Researcher: The target is a (2Fe-2S) ferredoxin domain-containing protein from Myxococcota: MPRRHLFVCTNPRASGKPACGPRGGDALAAAVQNLLIARGATDVLVTTCGCLGPCFDGPNAVVYPDAIWYAALEVSDAAGLVEHLIDGTPLAAKIADAPGTGSGS

The starting binder is a nanobody: QVKLEESGGGLVQAGRSLRLSCAASEHFSNITLMGWFRQAPGKERESVAVILWSTGKTSYADSVKGRFTISRDNAKKTLYLQMNSLKPEDTAVYYCAAKGEYYPYRFSWGQGTQVTVSS

In silico complex, binder last:
Amino acid sequence: MPRRHLFVCTNPRASGKPACGPRGGDALAAAVQNLLIARGATDVLVTTCGCLGPCFDGPNAVVYPDAIWYAALEVSDAAGLVEHLIDGTPLAAKIADAPGTGSGS
Amino acid sequence: QVKLEESGGGLVQAGRSLRLSCAASEHFSNITLMGWFRQAPGKERESVAVILWSTGKTSYADSVKGRFTISRDNAKKTLYLQMNSLKPEDTAVYYCAAKGEYYPYRFSWGQGTQVTVSS
């Protein structure tokens, strides 16, 4: 089992803004994977997947086993996610708060 | 339910220091992450500093790096924020927040403590 595993939502409609251009989830996952390869990290994983359940503002992701959910991710966040995967350092600015508490929160 | 109690806020001159404390009730089991957030009038709440409980690793907003230090006392379930070299732009209500294994998707929030930095 990997030390940590990032799951990135690549569903184009996960954010609830269908009029926006394509979601960046695939680009984000690819950026993370490229950084892991460059760092020689072999004990952590990135997996793309469909909808992760309740949708935050997307792109969404979660790191296990820490169970830290991220929202409103951009490709530029890839380095911070890699630090969480390798070192366990959370990317504080992007940590999600539960989407099921109502509109806008 | 779970309670978080902040203390240590107040009015201080720019350049001075404050130390915030946050005590989690003993019923807040299996903390996964705790942190400090702040909200200035008319602005959105933003993260200031967080600590991932399992690793002890910390993350800071760029605007506070080198000036603020988050720390914890695991036995007391208490979180601290040492705020040095305070600036007027640090003026905000500061909130303690925590996540536990039982409710991993949402933060539990304290009531907030006002920090006001005068020039």
């Amino acid at each position: 089992m990997p030390r940590r595993h990032l799951f990135v939502c690549t569903n184009p409609r996960a954010s609830g803004k269908p009029a926006c251009g394509p979601r960046g989830g695939d680009a984000l996952a690819a950026a993370v994977q490229n950084l892991l390869i460059a760092r020689g990290a072999t004990d952590v994983l990135v997996t793309t997947c469909g909808c992760l359940g309740p949708c935050f503002d997307g792109p969404n992701a979660v790191v296990y086993p820490d169970a830290i959910w991220y929202a409103a991710l951009e490709v530029s966040d890839a380095a911070g996610l890699v630090e969480h995967l390798i070192d366990g350092t959370p990317l504080a600015a992007k940590i999600a708060d539960a989407p099921g508490t109502g509109s806008g929160s | 339910q779970v309670k978080l109690e902040e203390s240590g806020g107040g009015l201080v001159q720019a350049g001075r220091s404050l130390r915030l404390s946050c005590a989690a009730s003993e019923h807040f089991s299996n903390i996964t992450l705790m942190g400090w957030f702040r909200q200035a009038p008319g602005k959105e709440r933003e993260s200031v500093a967080v600590i991932l409980w399992s690793t002890g690793k910390t993350s800071y907003a760029d605007s506070v790096k080198g000036r603020f230090t988050i720390s914890r006392d695991n036995a007391k379930k208490t979180l601290y924020l040492q705020m040095n070299s305070l600036k007027p732009e640090d003026t905000a209500v500061y909130y303690c927040a925590a996540k536990g294994e039982y409710y991993p998707y949402r933060f539990s929030w304290g009531q907030g403590t006002q920090v006001t930095v005068s020039s």

Where does it sit?

Modeller: On the target's D66–W69 segment, mostly strand, and the largely loop stretch from D87 to A98. Numbering is sequential along each chain, with no antibody scheme. Every structure and binding effect here is computed, not measured.

Researcher: The first mutant combines V50I, P104V, Y105F and F107G. The binder's V50 rests on target P90 and A92, and P104 grazes A67 and W69. Y105 contacts W69 and F107 contacts I95 and D97, while their backbones hydrogen-bond to A98 and D97 respectively. How do you rate it?

Modeller: Very harmful, by prediction, with no reliable pose. Glycine removes the ring covering I95, a plausible cost, but no substitution is isolated.

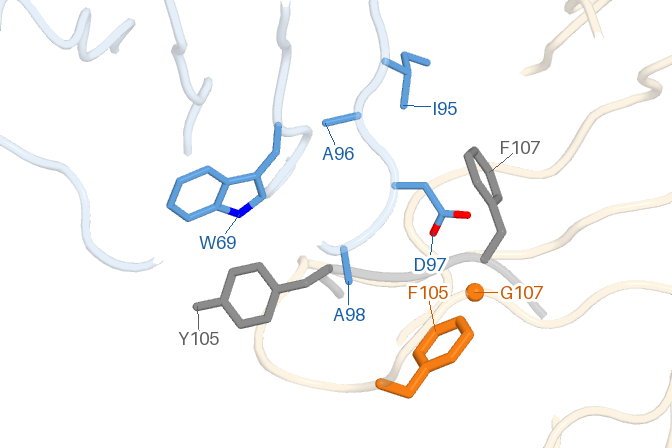
Y105F and F107G on the earlier pose near target W69, I95 and D97, with old side chains gray, new ones orange and target residues blue. In every panel, a dashed line is a polar contact in that particular model; the text counts only contacts that most of the models share.

Researcher: Take V50Y, T55W, S59M and R106E. Besides V50's contacts, binder T55 and S59 hydrogen-bond to the backbone of target G88 and P90 respectively, and R106 brushes D97 and A98. Better, worse or a tie?

Modeller: Far worse in the model, with no convincing placement. Larger side chains may crowd the loop, and two small hydrogen-bonding residues go.

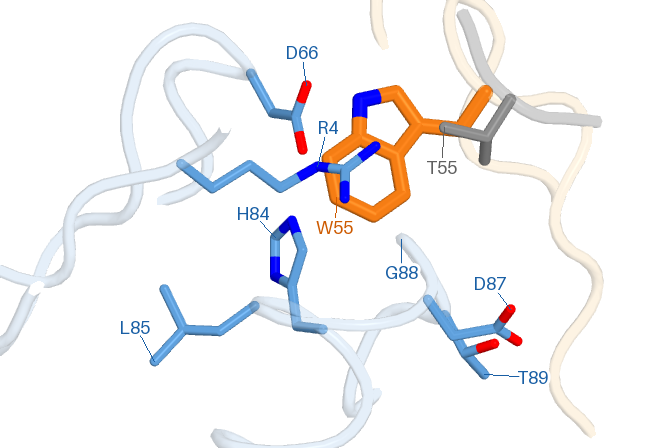
T55W laid onto the earlier pose, near target D87, G88 and T89.

Researcher: Would you expect Y105N, replacing the ring against target W69, to loosen the hold?

Modeller: No, the predicted hold is about unchanged, so the incumbent, our best design so far, stays. Asparagine leaves W69 but lies against A98 and keeps the backbone bond there, which needs no particular side chain. Binder S59 gains a bond to A92 while K99 loses its bond to A96.

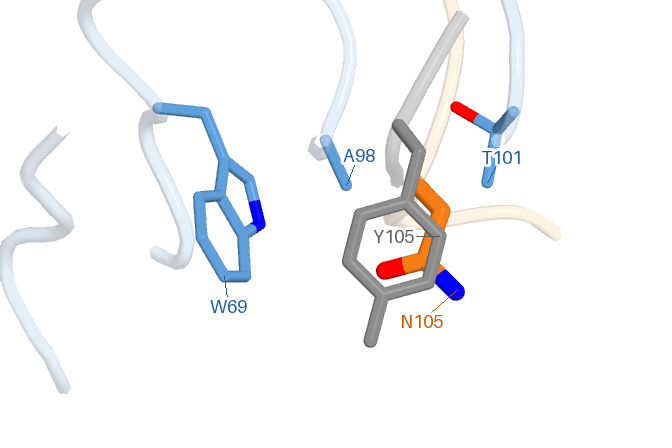
Y105N beside target W69 and A98.

Researcher: Could T55Q with Y105T, at the contacts with target G88, W69 and A98, cost some grip?

Modeller: Yes, the computed grip loosens greatly, leaving no trustworthy pose. Glutamine may be too long for the G88 bond, or branched threonine may disturb CDR3.

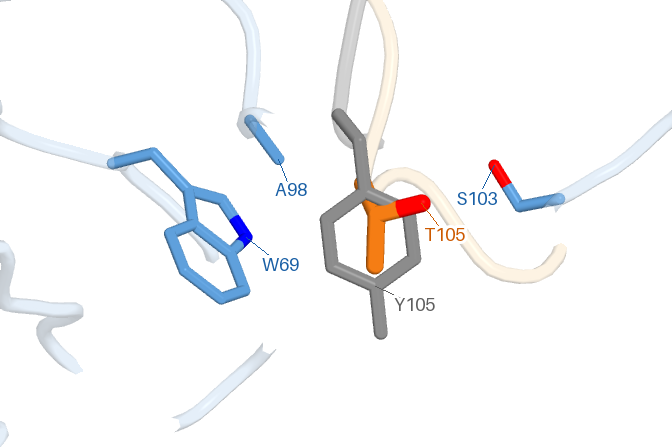
Y105T near target W69 and A98.

Researcher: Rate T58S with R106S. Binder T58 only skims target T89, as R106 does D97 and A98.

Modeller: Beneficial, the prediction says, and this becomes the incumbent. Both serines keep the same faint contacts, which leaves the gain unexplained.

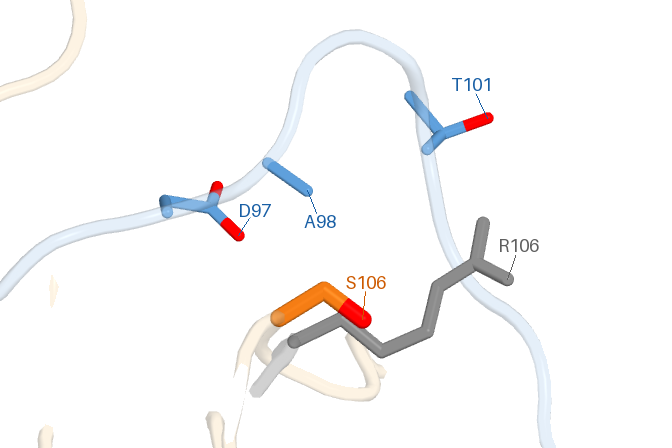
R106S beside target D97 and A98.

Researcher: Now L33Y, V50W, K99V and S106F. Binder L33 touches target I68 and I95, V50 sits on the P90 loop, K99 bonds to A96's backbone, and S106 skims D97 and A98. Which way does it go?

Modeller: Predicted far worse, without a dependable pose. Aromatic rings may not fit where leucine and valine do, and K99V also forfeits a hydrogen bond.

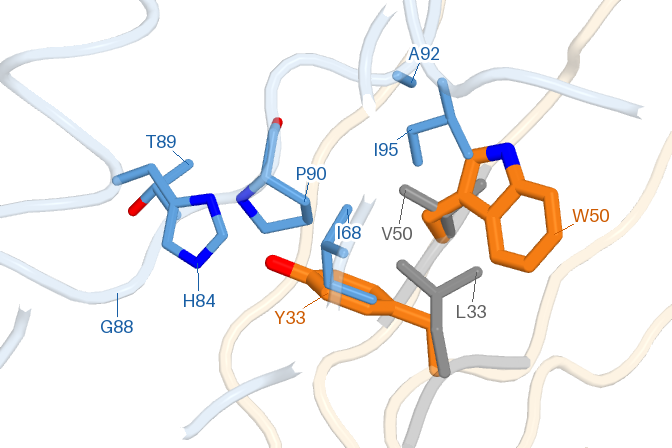
L33Y and V50W on the earlier pose, facing target I68, P90 and I95.

Researcher: Would T32I, L33V, T55S and Y102E weaken the hold? Binder T32 grazes target D66 and I68, L33 meets I68 and I95, T55 bonds to G88, and Y102 has no lasting contact.

Modeller: No, the modelled hold tightens, and all four carry forward. The pose shifts. I32 also grazes A67, V33 keeps only I68, and S55 and E102 have no stable partner. Binder S59 gains a bond to A92's backbone and K99 to A67's, while L52 and S54 let go of D66. The reseating may be what helps, but no single substitution earns the credit.

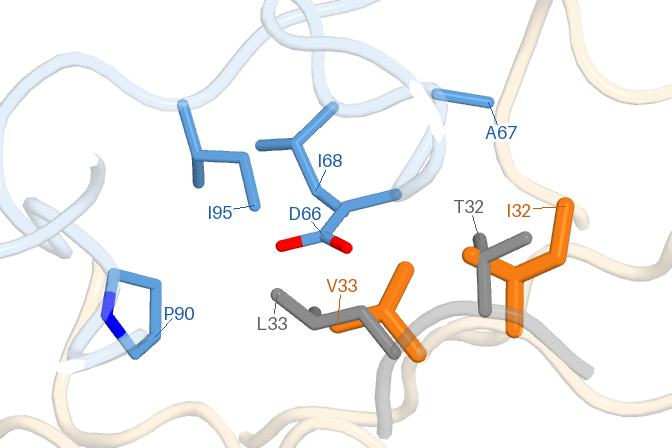
L33V and T32I near target D66, A67, I68 and I95.

Researcher: Could V50Y with S58N cost grip? Binder V50 now nestles against target P90, A92 and I95, and S58 brushes T89 and P90.

Modeller: Yes, a great deal in the prediction, and no credible pose emerges. Every enlargement of V50 has fared badly, which suggests a tight space, though each came with other substitutions.

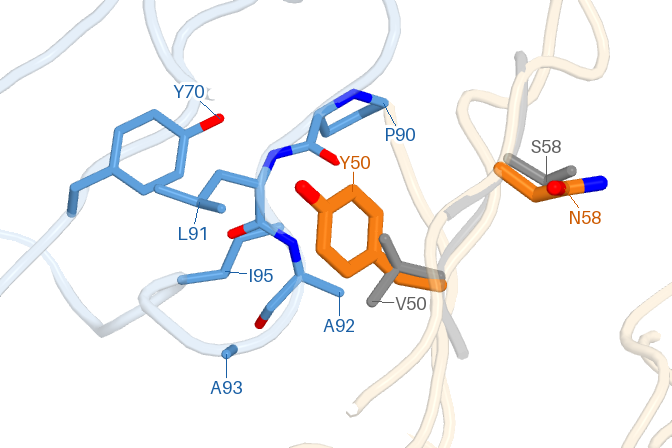
V50Y and S58N near target P90, A92 and I95.

Researcher: Rate K57R with F107L. Binder K57 forms a salt bridge with target D87 and lies against G88. F107 covers I95 and A96, its backbone bonding to D97.

Modeller: Strongly harmful, as computed, with the placement uncertain. Both look conservative, but arginine's broad tip may fit poorly, or leucine may cover less than the ring.

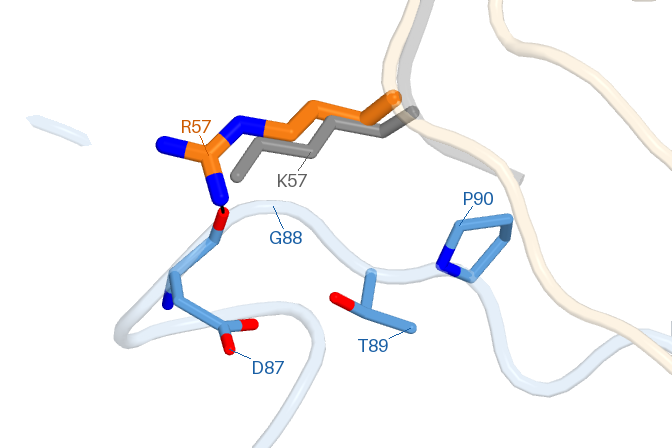
K57R near target D87 and G88.

Researcher: And K57H alone, at that salt bridge to target D87: better, worse or level?

Modeller: Far worse by prediction, with no firm pose. Histidine is shorter and mostly uncharged, so lysine's reach and charge probably matter.

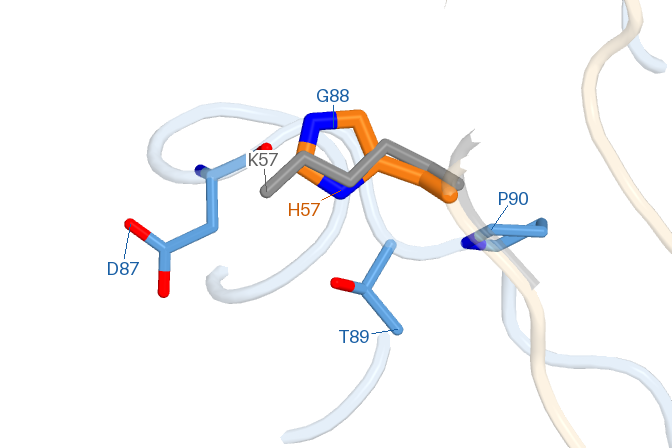
K57H near target D87 and G88.

Researcher: Would you expect I32T, S59N, K99I and S106T to loosen things? Binder I32 skims target D66–I68, S59 bonds to the backbone of P90 and A92, K99 to that of A67, and S106 touches D97.

Modeller: Yes, the predicted hold is much looser, and no pose is convincing. Isoleucine cannot make lysine's hydrogen bond, and asparagine may not fit where serine tucks against the loop.

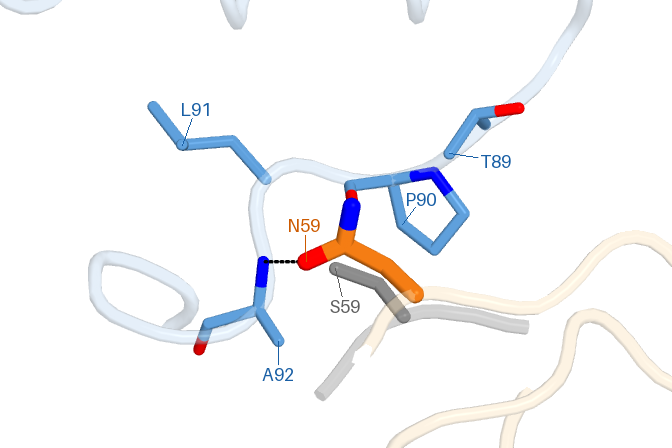
S59N beside target P90 and A92.

Researcher: Could I32M, K57N, K99I and F107W cost grip? The old residues meet target D66–I68, D87, A67 and I95, in that order.

Modeller: Yes, the modelled grip falls sharply. The binder adopts a different pose, with M32 on target V75, N57 grazing E83, I99 on N34 and W107 on A38. Losing the salt bridge and the A67 bond together may release it from the original site.

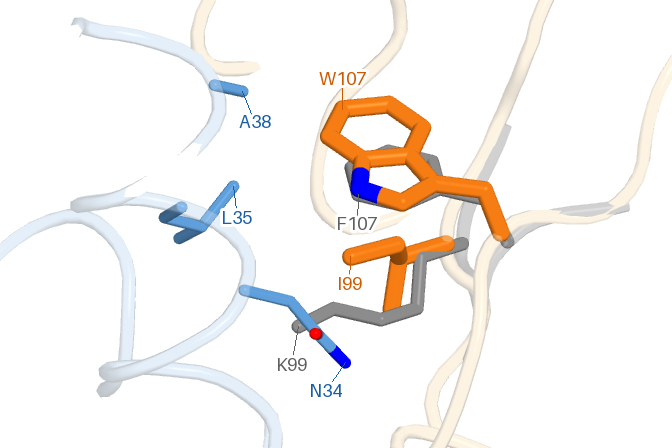
F107W and K99I near target N34, L35 and A38, with the old binder laid onto the new pose.

Researcher: Rate L52F with K57R. Binder L52 lies against target I68 and P90, and K57 pairs with D87.

Modeller: Severely harmful in the prediction, with no reliable placement. A rigid ring may crowd I68 and P90, although arginine could be responsible instead.

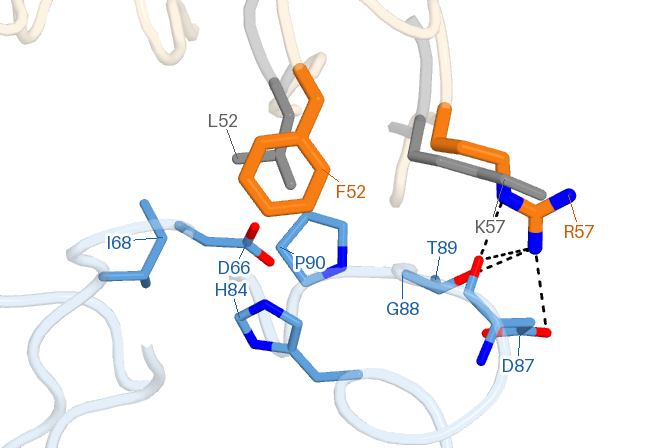
L52F and K57R near target I68, D87 and P90.

Researcher: Binder V33 rests on target I68. Is V33I better, worse or a tie?

Modeller: Predicted worse. Isoleucine still touches I68, its extra carbon finds no new partner, and binder K57 sits less snugly on D87. The added bulk may nudge the pose, but the contacts don't settle it.

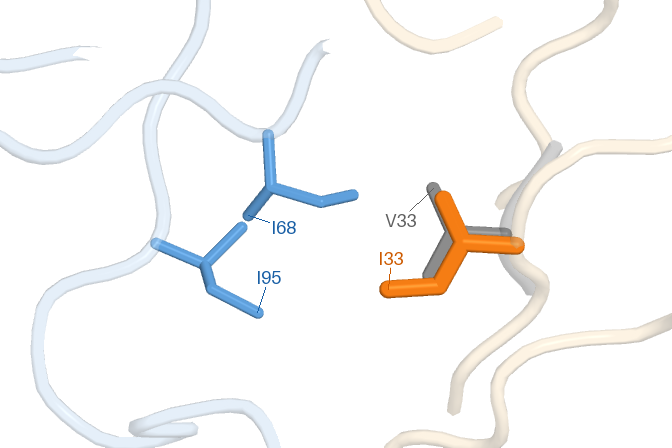
V33I beside target I68 and I95.

Researcher: Would K57R, K99R, Y103W and F107Y loosen the hold? The lysines bond to target D87 and A67, Y103 brushes T101, and F107 covers I95 and A96.

Modeller: Yes, greatly in the model, leaving no dependable pose. The charges and rings survive, but every side chain grows, so shape may be the problem.

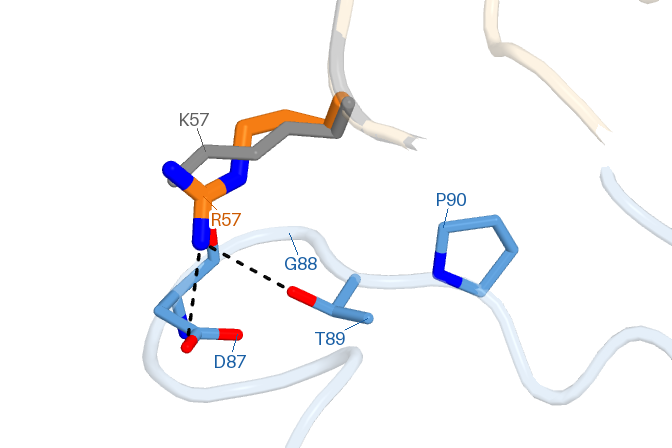
K57R against target D87, G88 and T89.

Researcher: Could L52M, at the contact with target I68 and P90, cost grip?

Modeller: No, the computed grip tightens, and this becomes the incumbent. Methionine keeps both contacts and reaches D66, probably because its unbranched chain can follow the surface. Binder K57 fits less closely against D87 but keeps the salt bridge.

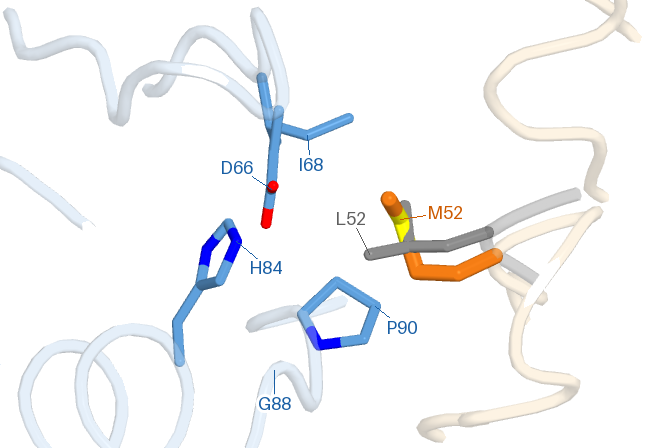
L52M among target D66, I68 and P90.

Researcher: Which design is best overall?

Modeller: That one, carrying T32I, L33V, L52M, T55S, T58S, Y102E and R106S. It is predicted to bind far better than the start, with a confidently modelled interface: QVKLEESGGGLVQAGRSLRLSCAASEHFSNIIVMGWFRQAPGKERESVAVIMWSSGKSSYADSVKGRFTISRDNAKKTLYLQMNSLKPEDTAVYYCAAKGEEYPYSFSWGQGTQVTVSS

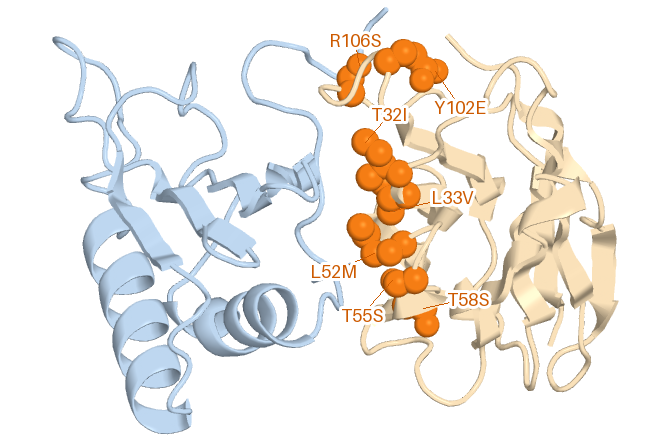
The final complex, with the target pale blue, the binder pale orange and side chains that differ from the start as orange spheres.

Researcher: So what does this target want from a binder?

Modeller: The predictions favor closely fitted nonpolar side chains over target I68, P90, A92 and I95: valine at binder positions 33 and 50, flexible methionine at 52, and phenylalanine at 37 and 107. Around them, they favor lysine at 57 for D87, lysine at 99 for A67's backbone, and small serines at 47 and 59 for the backbone of the P90–A92 loop. Binder positions 105 and 107 bond through their own backbones to A98 and D97, and 105 tolerates asparagine.

They argue against histidine at 57 and isoleucine at 33, each tried alone. Aromatics at 33, 50 or 52, arginine at 57, and replacements for S59, K99 or F107 also look unfavorable, though that evidence comes only from combined substitutions.